# Recognition of ferrous iron transport protein A by a nanobody

A phenylalanine on a β-strand, followed by two glutamates, marked this site on ferrous iron transport protein A from a Flavobacteriaceae bacterium. All structures and binding effects described here came from computational prediction, not from laboratory measurement.

Target sequence, possibly one domain of the protein: MKKLSQLKVGERATIASFEEDAVPVKLLELGCLPGNQIVLHSIAPLKDPICVELEGSQIAIRRETAVRIFVETV

Starting nanobody: QVQLVESGGGSVQAGGSLRLSCVASGDTSGIKLLGWFRQAPGKEREGVAALITGSGSTYYADSVKGRFTVSLDNAKNTVYLQMNSLKPEDTALYYCAALAPVPVGSPTRRLGLYWGQGTQVTVSA

Modelled complex:
Amino acid sequence: MKKLSQLKVGERATIASFEEDAVPVKLLELGCLPGNQIVLHSIAPLKDPICVELEGSQIAIRRETAVRIFVETV
Amino acid sequence: QVQLVESGGGSVQAGGSLRLSCVASGDTSGIKLLGWFRQAPGKEREGVAALITGSGSTYYADSVKGRFTVSLDNAKNTVYLQMNSLKPEDTALYYCAALAPVPVGSPTRRLGLYWGQGTQVTVSA
Repeated sequence: MKKLSQLKVGERATIASFEEDAVPVKLLELGCLPGNQIVLHSIAPLKDPICVELEGSQIAIRRETAVRIFVETV
Repeated sequence: QVQLVESGGGSVQAGGSLRLSCVASGDTSGIKLLGWFRQAPGKEREGVAALITGSGSTYYADSVKGRFTVSLDNAKNTVYLQMNSLKPEDTALYYCAALAPVPVGSPTRRLGLYWGQGTQVTVSA
């Protein structure tokens, strides 16, 4: 199990859990949910934010959120 | 801990409707989200629909938008999935899921999924 912030570009994972209150409601509405697949598309030069593919859309996630989301690689 | 029991699965013809139910029991006070996942033969499990208990906001997979509706009866701790205009590609084992605190040895509280055993939905052409 890794943090979302620890994925490599192109790596696919399944969201397993996250710290209470880590994920804002807007990300939940976009499908940032345990059980959903997430793919790391890119990382900004200062490692914040990261860009992920989630439910067919590309979403920017701040590093402070990404370190509190736990994933499992397939 | 949270226990989930699904019901309402069955066989229908394409274009038909089904309503799935899921009763949550146990320590339900911490449930943040209730929702539905499905797994078709030979495919990975995917999220279908979910409802955030606090805000009432919903999530739907693109493949079911406009056809499926998730709803919650808080008094009964029961989440429903109304499935209309069913297609053969909706055939899958449907799982109820609850996002709630998990008992882990972590120094911080985490939210994770509790799963039901699943209910089969079969849609014939």

Residues are numbered sequentially along each chain, not by an antibody scheme. In the starting model, the binder's CDR3 loop lay against target F18, E19, E20 and P34. CDR2 met the helical residues L28 and E29 and their neighbours, while the framework reached target G35 and Q37. Each mutant carried one change and was compared with its parent, the best design up to that point.

Mutant 1. Introducing L111Y into CDR3 decreased the predicted affinity for the target. In the parent, L111 formed a backbone-to-backbone hydrogen bond with target F18 and rested against F18 and E20. The mutant gave no reliable bound structure, so the cause was uncertain, though this parent may have accommodated the larger ring poorly. Leucine was retained.

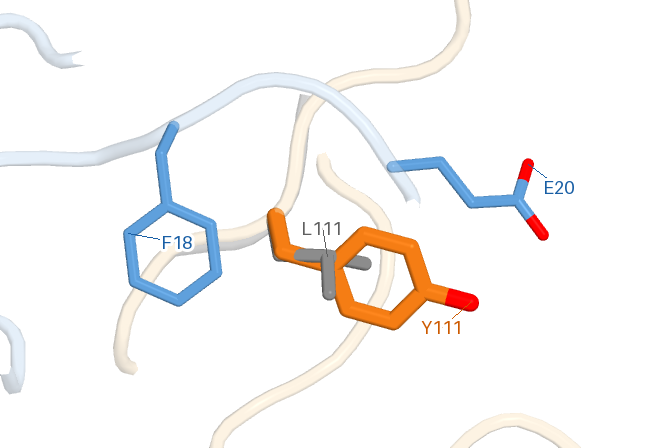
L111Y beside target F18 and E20, with the old side chain in gray, the new one in orange and target residues in blue. Only one of the repeated predictions is pictured each time, with dashes for its possible hydrogen bonds; the description keeps to bonds found in a majority of the models.

Mutant 2. The modelled interaction benefited from V102I, also in CDR3. Valine had made no consistent target contact, whereas the longer isoleucine grazed target S17. Binder Y59 also gained contact with target E29. So light a touch explained little by itself, and the loop may have helped the binder settle differently. This mutant became the parent.

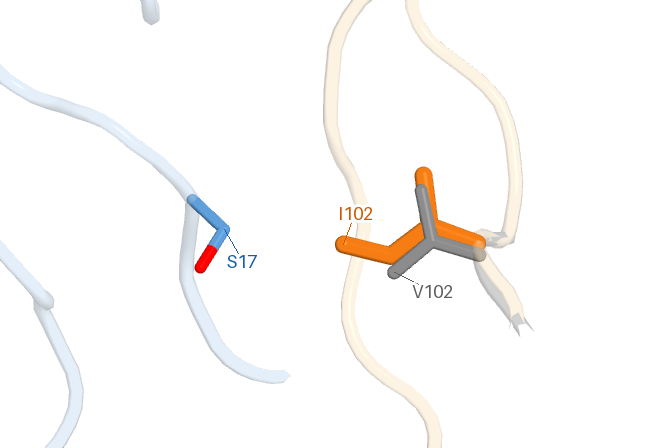
V102I with target S17.

Mutant 3. L113E, in CDR3, left the predicted hold on the target far looser. Leucine had lain against target P34, but with glutamate the complex could not be modelled with confidence. A negative charge is costly to strip of water and was probably ill suited to the nonpolar proline ring. The change was discarded.

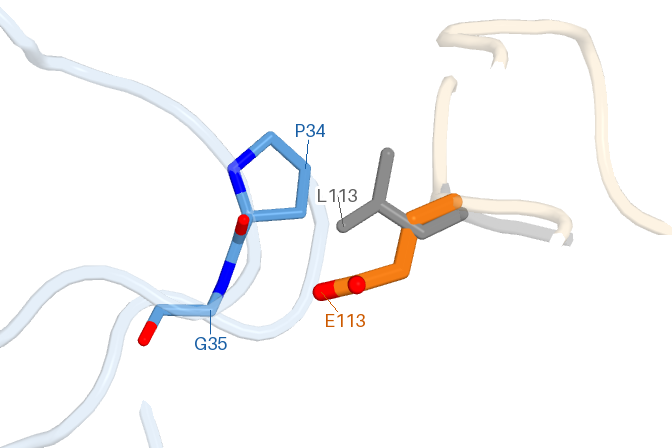
L113E with target P34 and G35.

Mutant 4. Given L33P in CDR1, the binder was expected to bind worse. Its leucine had only brushed the target's own L33, and the mutant had no dependable placement. Proline removes a backbone hydrogen-bond donor and restricts the chain, so disturbed binder structure was a likelier cause than the loss of that contact. The parent stood.

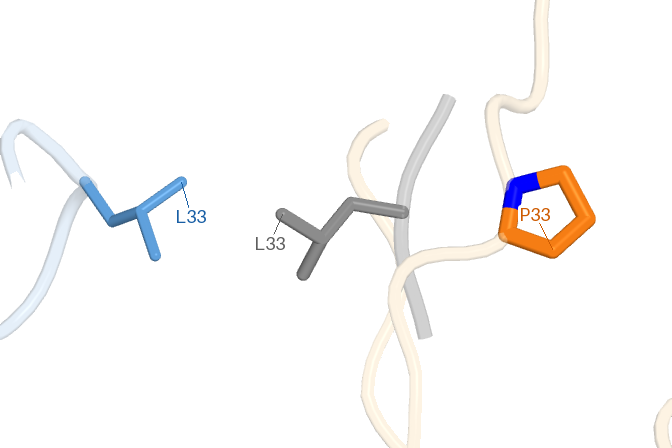
Binder L33P with target L33.

Mutant 5. Following G105P in CDR3, the computed complex was about equally stable. Neither residue touched the target consistently. Binder Y59 lost its packing against target L30, G31 and L33, yet this brought no evident penalty, which the contacts did not explain. Glycine was kept.

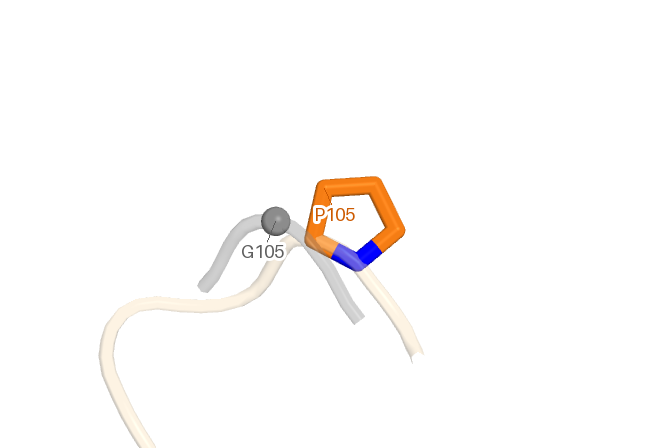
G105P, with no target residue close enough to be drawn.

Mutant 6. With T58R in CDR2, the modelled complex seemed just as tightly bound. Threonine had been at the very edge of target E29. Arginine might in principle have paired with that acid, but it found no lasting partner. The change was not adopted.

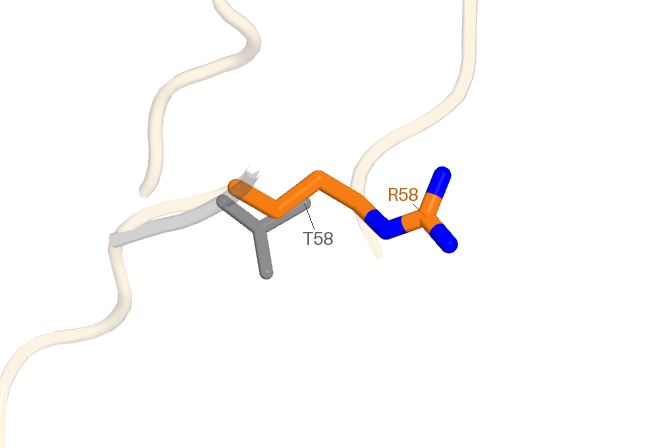
T58R, with no target residue near enough to be shown.

Mutant 7. Introducing L111W greatly decreased the predicted affinity. Where leucine had bonded to the backbone of target F18 and fitted against F18 and E20, tryptophan yielded no trustworthy arrangement. Its bulky double ring may have kept the two backbones from meeting. Leucine remained.

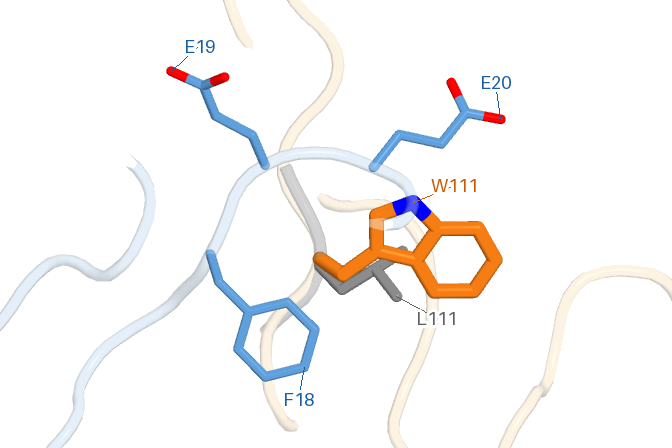
L111W with target F18, E19 and E20.

Mutant 8. The predicted interaction was essentially unaffected by L113I. Isoleucine lay against target P34 as leucine had, suggesting that this contact was indifferent to where the side chain branched. The parent was unchanged.

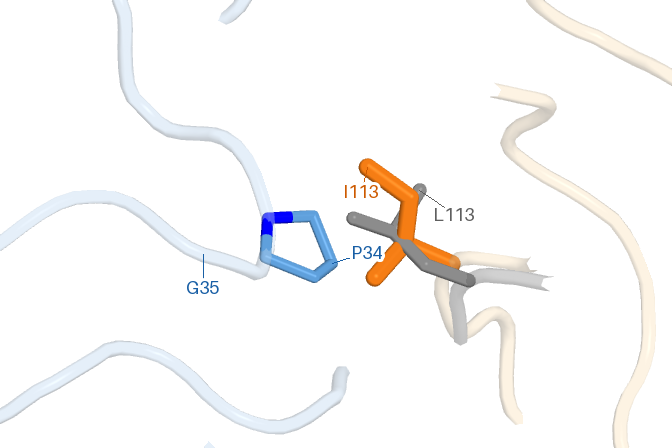
L113I with target P34 and G35.

Mutant 9. S57G, in CDR2, left the computed hold on the target far tighter. Serine had packed against target E29 and hydrogen-bonded to it, while glycine merely skimmed it. The gain therefore came despite a lost bond, and the contacts did not account for it. Glycine permits backbone angles unfavorable to other residues and may have relaxed the loop beside the helix. This mutant became the parent.

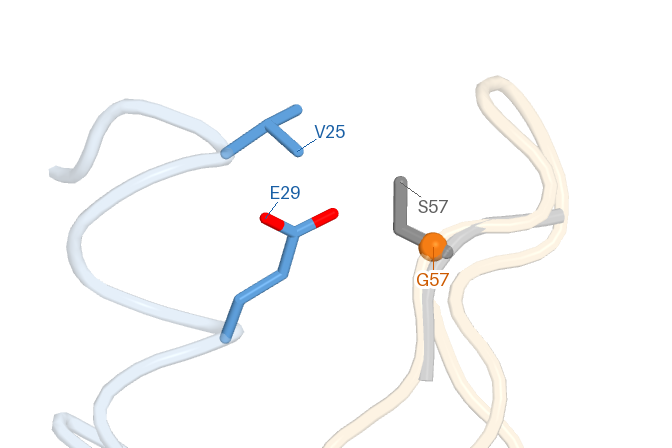
S57G with target V25 and E29.

Mutant 10. Given L113N, the binder was predicted to bind better. Asparagine preserved leucine's packing against target P34 and added a hydrogen bond to that residue's backbone. Proline offers only a carbonyl acceptor there, which an amide can satisfy but a charged glutamate cannot, a plausible reason for their different outcomes. The change was carried forward.

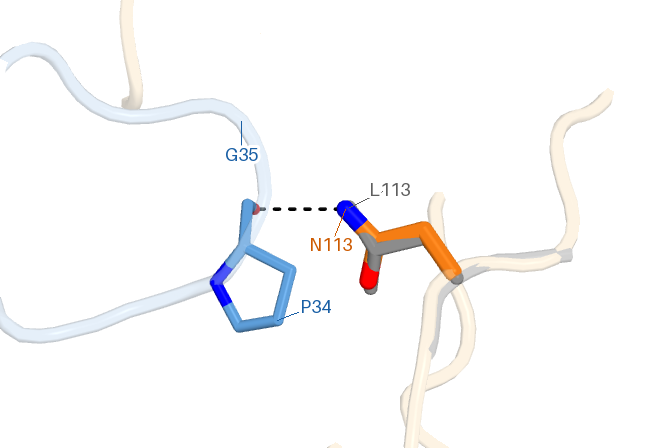
L113N with target P34 and G35.

Mutant 11. Following G57P, the modelled complex was less stable. Glycine's faint contact with target E29 disappeared, as did the packing of binder Y59 against E29. Rigid proline may have prevented a loop shape that glycine allowed, displacing the nearby tyrosine. Glycine stayed.

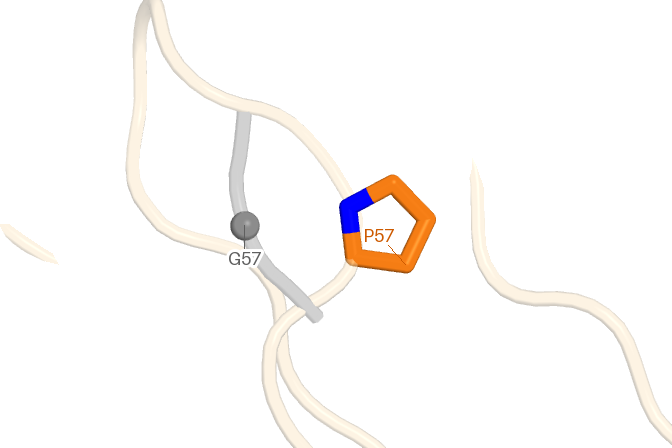
G57P, with the old binder laid onto the new pose and no target residue close enough to be drawn.

Mutant 12. With L111Y, now made in a parent carrying V102I, S57G and L113N, the predicted complex seemed just as tightly bound. Tyrosine kept both the backbone bond to target F18 and the packing against F18 and E20. Its earlier penalty thus depended on context, perhaps because a better anchored binder could tolerate the ring. It offered no advantage, and leucine was retained.

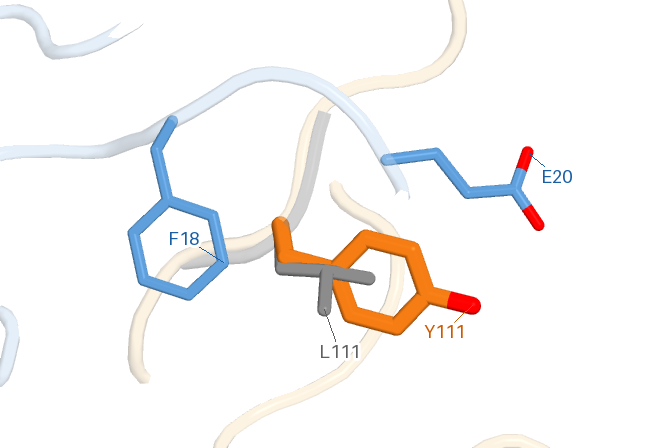
L111Y in the later parent, with target F18 and E20.

Mutant 13. Introducing G112M into CDR3 decreased the computed affinity. Glycine had lightly touched target A16, S17 and P34. Methionine grazed only A16 and S17, although binder R110 gained contact with target E19. A long side chain between the anchoring residues L111 and N113 may have shifted the loop away from P34. The change was dropped.

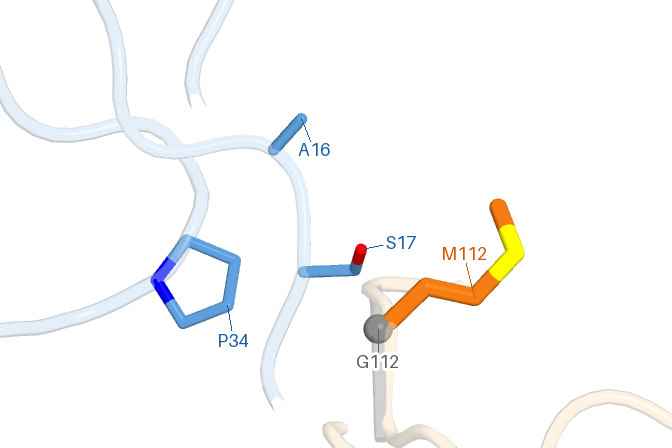
G112M with target A16, S17 and P34.

Mutant 14. The predicted interaction suffered with Y59L in CDR2. Tyrosine had spread across target E29, L30, G31, L33 and E55 and hydrogen-bonded to E55. Leucine kept only the E29 contact. Binder L33 now packed against target L33, but the backbone of framework G47 lost its hydrogen bond to target N36. The smaller, nonpolar side chain apparently could not replace the broad ring and its hydroxyl, and tyrosine was kept.

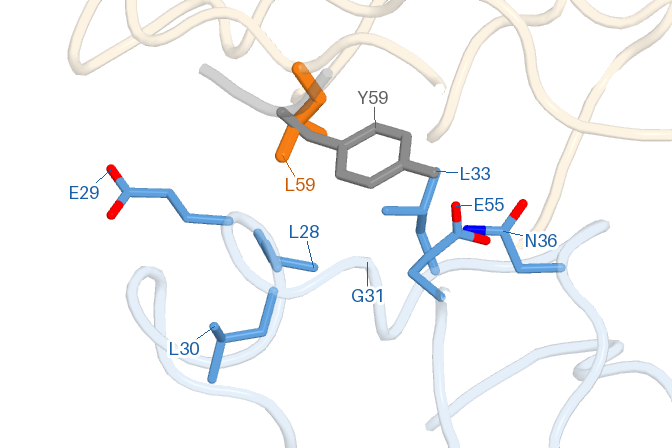
Y59L with target L28, E29, L30, G31, L33, N36 and E55.

Mutant 15. L99V, in CDR3, left the modelled hold about as it was. Leucine had reached both target F18 and P34, and the shorter valine reached only P34. New contacts of binder L33 with target L28, and of binder R110 with target E19, may have compensated. The parent stood.

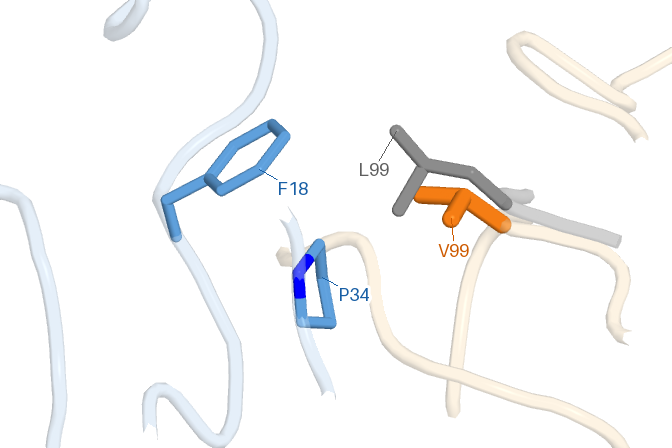
L99V with target F18 and P34.

Mutant 16. Given L33A, the binder was expected to bind much as before. Alanine brushed target L33 just as leucine had, and binder S55 gained a hydrogen bond to target E29. The large side chain thus seemed dispensable, supporting a backbone explanation for the earlier proline result. The change was not adopted.

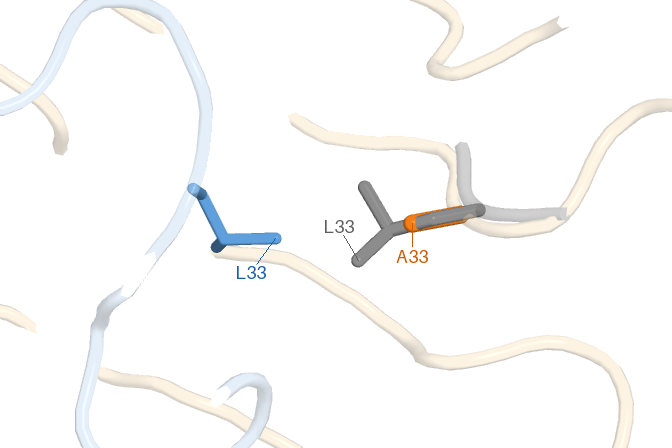
Binder L33A with target L33.

The best design combined V102I, S57G and L113N. It had a confidently modelled interface and was predicted to bind far better than the starting nanobody.

Final sequence: QVQLVESGGGSVQAGGSLRLSCVASGDTSGIKLLGWFRQAPGKEREGVAALITGSGGTYYADSVKGRFTVSLDNAKNTVYLQMNSLKPEDTALYYCAALAPIPVGSPTRRLGNYWGQGTQVTVSA

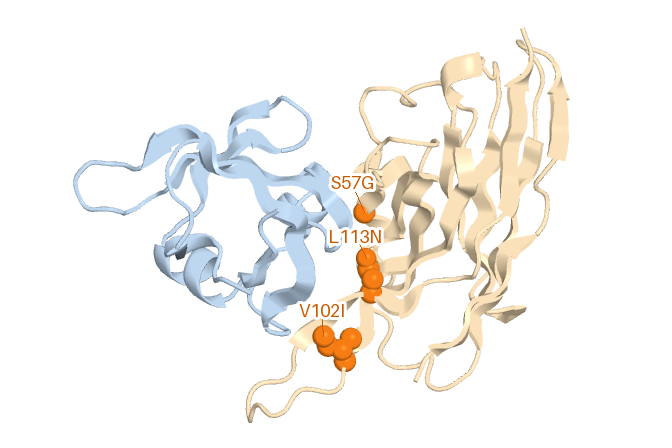
The whole final complex, with the target in pale blue, the binder in pale orange and side chains that differ from the start as orange spheres.

The predictions favored a binder whose CDR3 followed the target's backbone, with L111 hydrogen-bonded to F18 and R109 to E20. R109 also formed a salt bridge with target E20, and R110 lay against target F18 and F70, though neither arginine was varied. Leucine was the dependable choice at binder position 111, followed by glycine at 112 and, at 113, a neutral amide able to bond to the backbone of target P34. Position 99 accepted leucine or valine against that proline, and 102 preferred isoleucine to valine.

In CDR2, the models favored glycine at 57 beside target E29, and tyrosine at 59 to cover the end of the helix and bond to target E55. Untested support came from binder I52 against target L28 and from framework F37, E44 and G47 against target G35, Q37 and N36, respectively. The predictions argued against proline at binder positions 33 and 57, leucine at 59, tryptophan at 111, methionine at 112 and glutamate at 113. Tyrosine at 111 was at best neutral.